A minibinder for the DNA-binding protein HU

A phenylalanine on a strand of HU, a DNA-binding protein from Desulfurella, marked this site: both interface helices of a 64-residue minibinder rested against its ring. All structures and binding outcomes described here came from computation, not experiment.

Target sequence: MTKAELIEKVAAVTQLKKADVKKVVDTAIEETMNSIAEGGKVSLTGFGAFYLSQRKERSGRNPRTGEKITIKGFNLPAFKVGKVFKELANK

Starting binder: MSPEEKREMYLGMFRGMLEGMRSDPSISRRAMSEVGSLFASLFADRAGSPELYREMMRLLREAQ

In silico complex, binder last:
Amino acid sequence: MTKAELIEKVAAVTQLKKADVKKVVDTAIEETMNSIAEGGKVSLTGFGAFYLSQRKERSGRNPRTGEKITIKGFNLPAFKVGKVFKELANK
Amino acid sequence: MSPEEKREMYLGMFRGMLEGMRSDPSISRRAMSEVGSLFASLFADRAGSPELYREMMRLLREAQ
């Protein structure tokens, strides 16, 4: 399903103009990105949740030499699949 | 946020979606393809980047 097809279905169900539905969809996507960029979480009950996965800096060792190494921390956008999505995907 | 930062953020979110779906054995290839193509369209449009859309669709094909 494309963005255009999604907008058409939503407009038909809600009886809203396609132009208004497009504004809502576009804003929802952008605000999801902004929230994640700020370390927030966006949960779409049943579908899943977007969040920022934080990986802390830690120590390890080179298995060949035994030398201590530092594993740099980082942040990554992540997604966890929701229960309803899993149930539908098993059909 | 700069255009480049937006692009990287949307790309990261998309990679996260693919990993979330791929790592769950209950998610069919068909479901991943349907959801992945929709979100590639949504994210790339918000980034204003047809190039990003092509990259995302390549990643989707590789994840399957």

That ring, F47, belonged to a nonpolar target surface that included I29, M33, F50, F79 and F85, bordered by the charged K3, D26, E30 and K86. Each step edited the working design, meaning the best binder so far, and was judged against it. Edited residues were always the binder's.

Step 1. Our model estimated that Y10→F diminished binding. On the binder's first helix, Y10 had rested against target I29 and M33. The edit removed only a hydroxyl, yet the variant could not be placed reliably on the target, and the old contacts did not explain why. The starting design stayed.

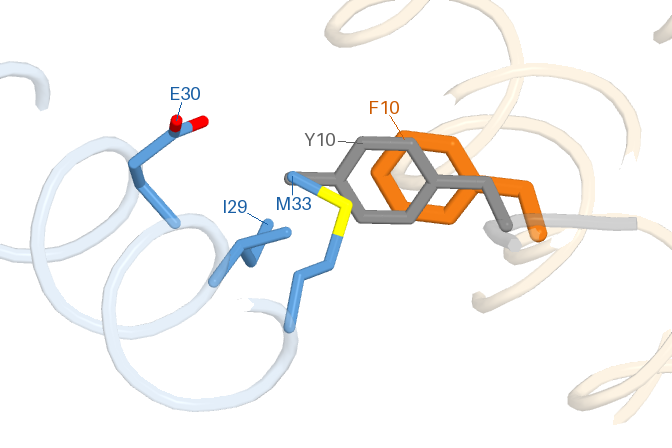
Y10→F near target I29, E30 and M33, with the old side chain gray, the new one orange and target residues blue. Here and below, any dashes link polar atoms that lie close in one sampled model; the text goes by what most predictions agree on, which may be fewer bonds.

Step 2. The Y10→F/G20→A/F39→Y variant was set against the working design, and its predicted binding was far superior. F10 still met target I29 and M33, and Y39 still met F47. Where glycine had only grazed target F79 and V81, the methyl of A20 settled against F79. Binder S28 also gained a backbone hydrogen bond to target A89, while binder I27 left target F85. Alanine may have both steadied the helix and filled a gap, but no single edit could be credited. All three were carried forward.

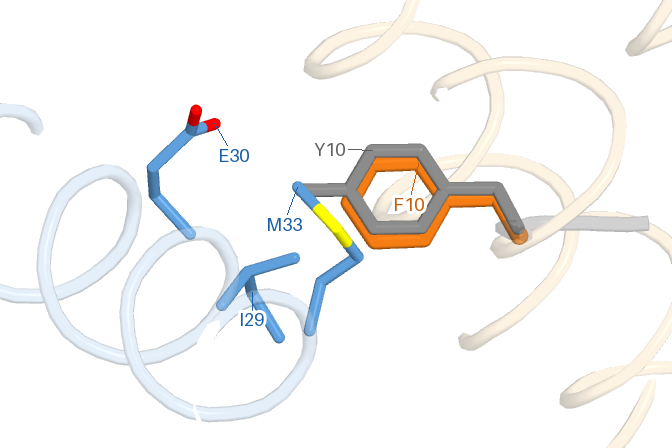
Y10→F, one of this step's three edits, beside target I29, E30 and M33.

Step 3. The modelled outcome of F10→L was a loss of binding. Phenylalanine had spanned target I29 and M33, whereas leucine reached only M33. Other contacts shifted too, but the smaller side chain probably covered this patch less well. F10 was retained.

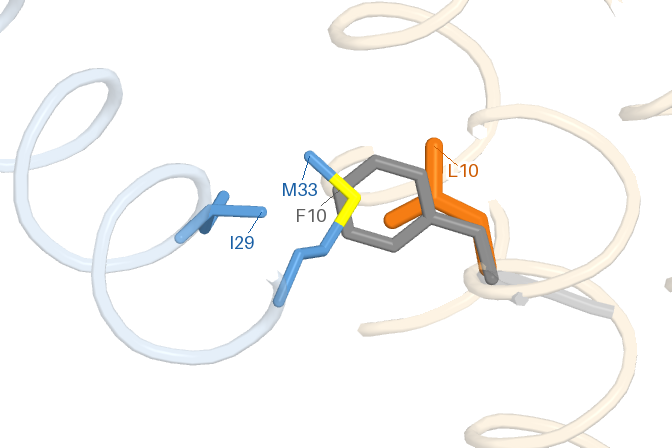
F10→L with target I29 and M33.

Step 4. Binding was computed for A20→M/L38→I/R46→L, which hurt it badly. No dependable complex emerged. Previously, A20 had touched target F79, L38 had lain against M1 and L6, and R46 had formed salt bridges with D26 and E30. Leucine could not supply those bridges, though extra bulk at 20 or branching near the backbone at 38 might also have mattered. The edits were dropped.

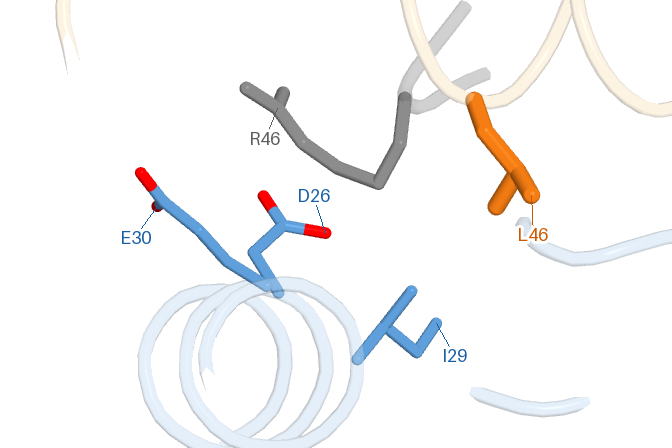
R46→L beside target D26, I29 and E30.

Step 5. Our model estimated that S37→T/L38→M/L42→K greatly diminished binding. Along the second helix, S37 had brushed target M1, L38 had met M1 and L6, and L42 had leaned on K3 and I29. The variant's placement was uncertain. A lysine between a positive and a nonpolar residue was a plausible cause, though untested alone, and none of the edits was kept.

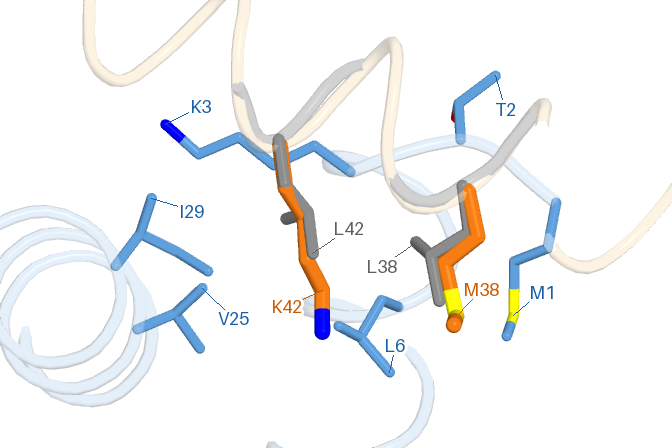
L38→M/L42→K laid onto the earlier design's pose, near target M1, K3, L6 and I29.

Step 6. Set against the working design, S26→G/S41→E/R46→E was far inferior in predicted binding, with no trustworthy pose. S26 had made little contact, but S41 had hydrogen-bonded to the backbone of target K3, and R46 had paired with target D26 and E30. Glutamate at 41 could not donate that bond, and at 46 it would face two like charges. Either could have contributed, and the variant was discarded.

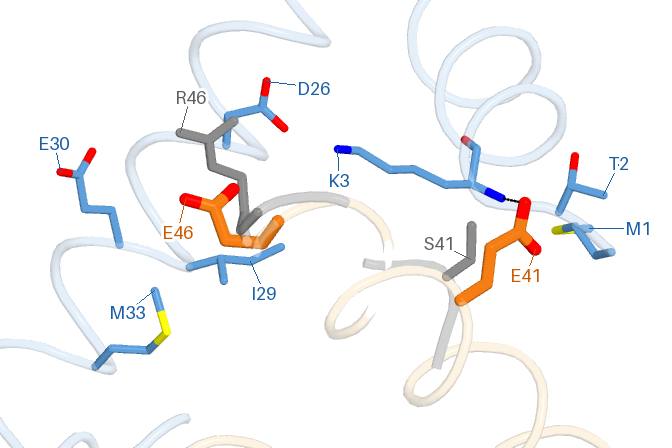
S41→E/R46→E with target T2, K3, D26 and E30.

Step 7. The computed outcome of E34→M was a large loss of binding. Neither side chain held a steady contact with the target. Elsewhere, binder M13 even gained contact with target I36, and binder S26 a hydrogen bond to target N90. The contacts did not explain the result, and E34 stayed.

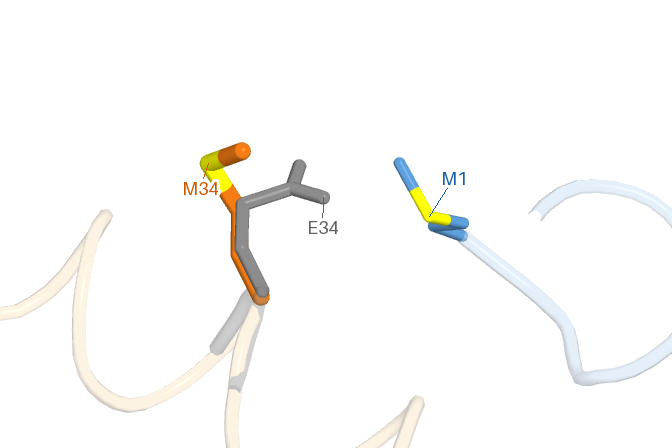
E34→M near target M1.

Step 8. Binding was modelled for M21→V, which hurt it severely. M21 had lain against the ring of target F85, and the variant found no convincing position. Valine, shorter and less suited to a helix, may have been unable to reach the ring. Methionine remained.

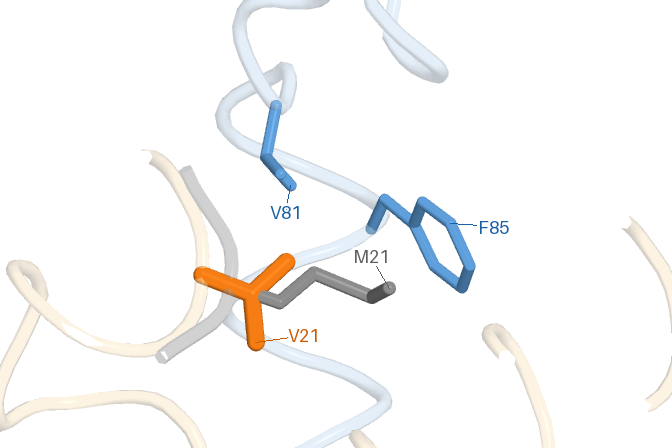
M21→V beside target V81 and F85.

Step 9. Our model estimated that F10→L/S26→E/Y39→F diminished binding. E26, like serine, only skimmed target K86, A89 and N90, and F39 preserved the contact with target F47. L10 again lost target I29, making it the likeliest cause in light of step 3. The working design was unchanged.

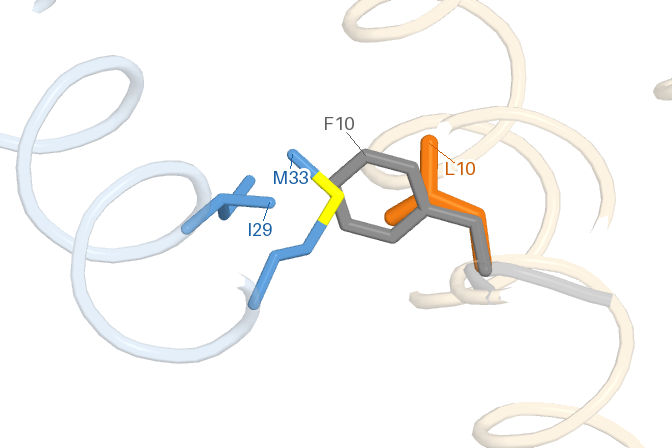
F10→L, one of this step's three edits, with target I29 and M33.

Step 10. Compared with the working design, D45→K showed far inferior predicted binding. D45 had formed a salt bridge with target K3 while lying near the like charge of target D26. Lysine gave no reliable pose, suggesting that the pairing with K3 mattered more than any repulsion from D26. Aspartate was kept.

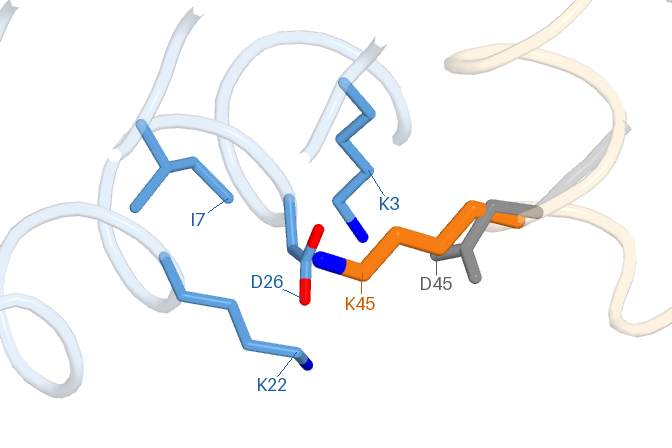
D45→K laid onto the earlier design's pose, among target K3, I7, K22 and D26.

Step 11. The predicted outcome of I27→V was a large loss of binding. From the loop between the interface helices, I27 had touched target K86 and A89. Valine was just one carbon smaller, yet left the binder's position unresolved, so isoleucine's reach may have helped seat the loop. I27 stayed.

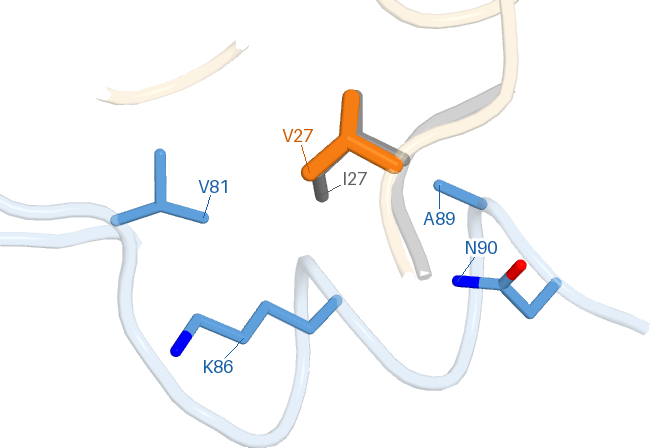
I27→V near target V81, K86, A89 and N90.

Step 12. Binding was computed for L38→W, which hurt it greatly. L38 had nestled against target M1 and L6, with a backbone hydrogen bond to M1. No credible complex formed with tryptophan, whose double ring was probably too bulky beside the start of the target chain. The edit was rejected.

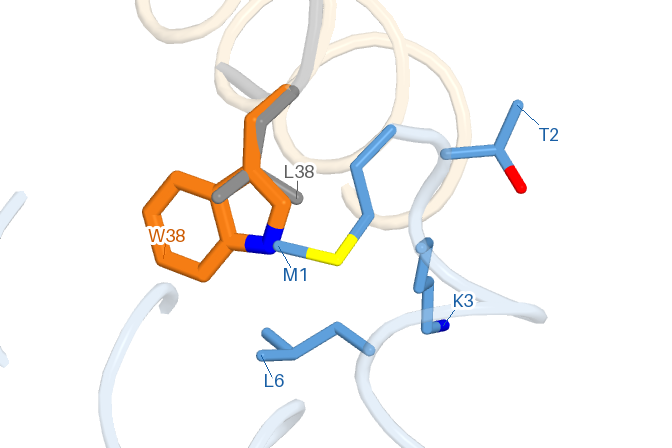
L38→W laid onto the earlier design's pose, with target M1, T2, K3 and L6.

Step 13. Our model estimated that L38→A diminished binding. Alanine preserved the backbone hydrogen bond but gave up the side-chain contacts with target M1 and L6, although binder L42 now reached L6. Together with step 12, this suggested a space suited to a medium-sized nonpolar group. Leucine remained.

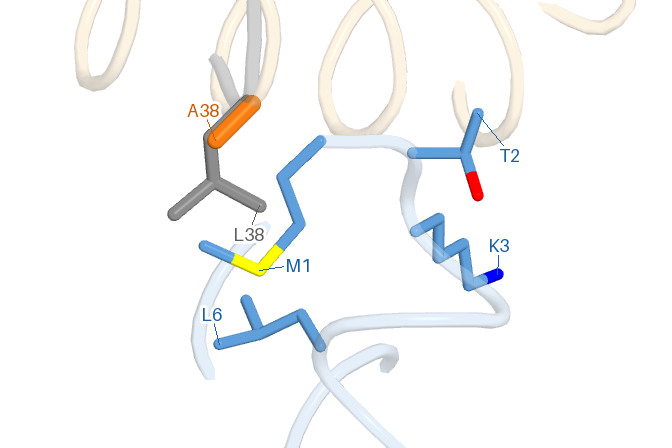
L38→A with target M1, T2, K3 and L6.

Step 14. The M17→F variant was set against the working design, and its modelled binding was inferior. Both side chains contacted target F47, F50 and F79, but the neighboring binder residue M13 lost F50. Flexible methionine may have fitted among three rings better than a rigid fourth ring did, and it was retained.

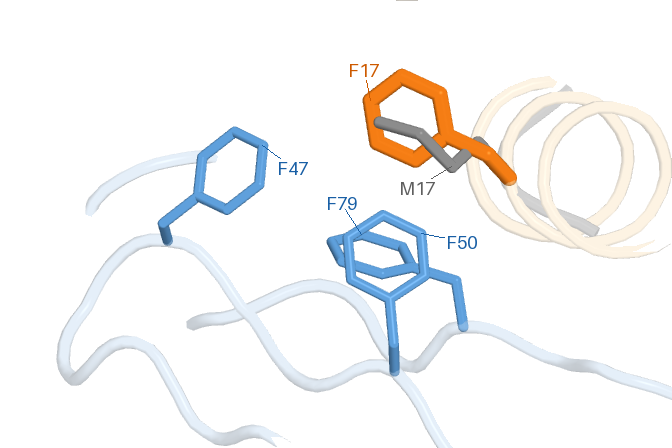
M17→F among target F47, F50 and F79.

Step 15. The expected outcome of M9→W was a large loss of binding. M9 had fitted among target M33, I36, A37 and P77, whereas the variant could not be positioned with confidence. Tryptophan's nonpolar character suited these neighbors, so size or shape was the likelier problem. M9 stayed.

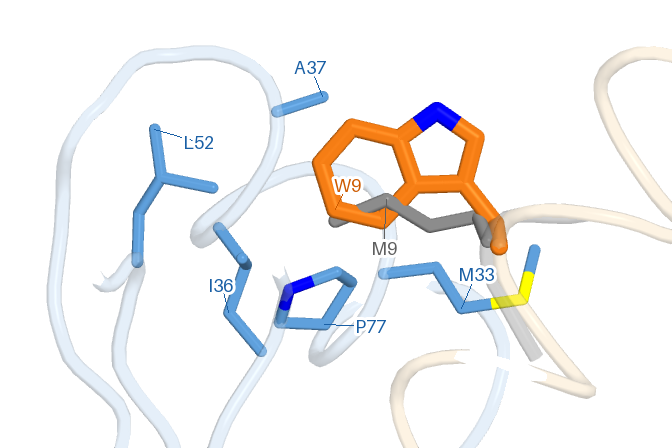
M9→W near target M33, I36, A37, L52 and P77.

Step 16. Binding was modelled for D24→Q, which helped it. In the loop, D24 had formed a salt bridge with target K86. Glutamine gave up that bridge but still touched K86 and also reached target V81, while binder I27 shifted from K86 onto target V81 and F85. The longer, neutral side chain apparently let the loop cover more nonpolar surface. The edit was carried forward.

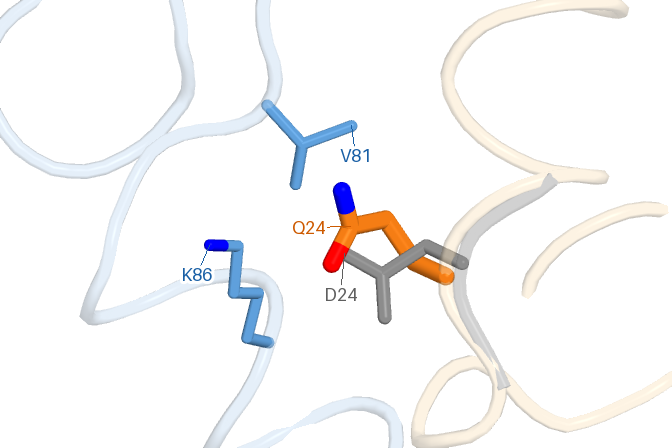
D24→Q beside target V81 and K86.

Step 17. Our model estimated that G16→F sharply diminished binding. G16 had made only glancing contact with target P77, A78 and F79, and the variant had no well-defined pose. The first helix probably passed too close to that strand to admit a ring. Glycine was kept.

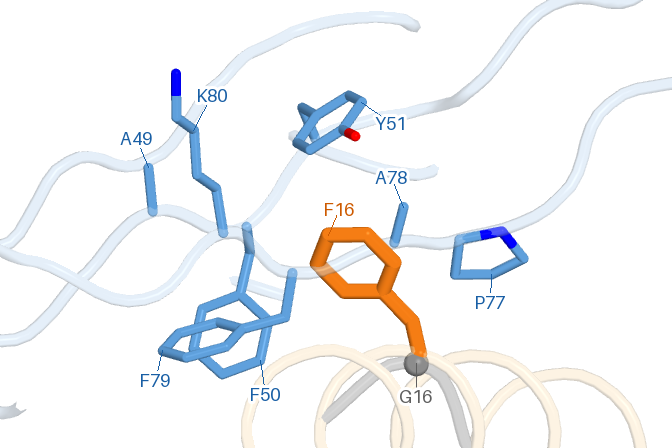
G16→F laid onto the earlier design's pose, near target F50, P77, A78 and F79.

The best design came from step 16 and carried Y10→F/G20→A/D24→Q/F39→Y. Its predicted binding was far better than the starting design's, and its interface was modelled with confidence.

Final binder: MSPEEKREMFLGMFRGMLEAMRSQPSISRRAMSEVGSLYASLFADRAGSPELYREMMRLLREAQ

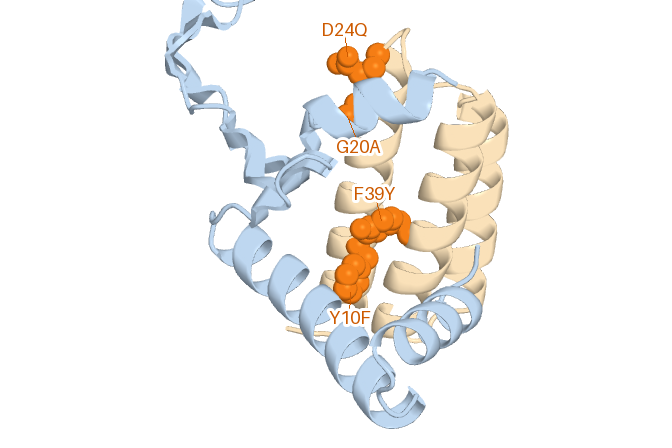
The final complex, with the target pale blue, the binder pale orange and the side chains that differ from the start as orange spheres.

Against this target, the predictions favored closely fitted nonpolar side chains. On the first helix, that meant flexible methionines at 9, 17 and 21, facing the target's M33 patch, its F47, F50 and F79 cluster, and F85, respectively. Position 10 called for a ring spanning target I29 and M33, though F10 was favored only as part of a set with A20 and Y39. In the loop, Q24 and I27 together covered target V81, F85, K86 and A89, and on the second helix leucine at 38 suited target M1 and L6.

At the polar edge, the predictions favored keeping D45 opposite target K3 and, on evidence from combined edits only, R46 opposite target D26 and E30. They also favored E34, for no clear structural reason, whereas the salt bridge at 24 was dispensable. They disfavored large rings at 9, 16, 17 and 38, smaller side chains at 10, 21, 27 and 38, and reversed charges at the end of the second helix.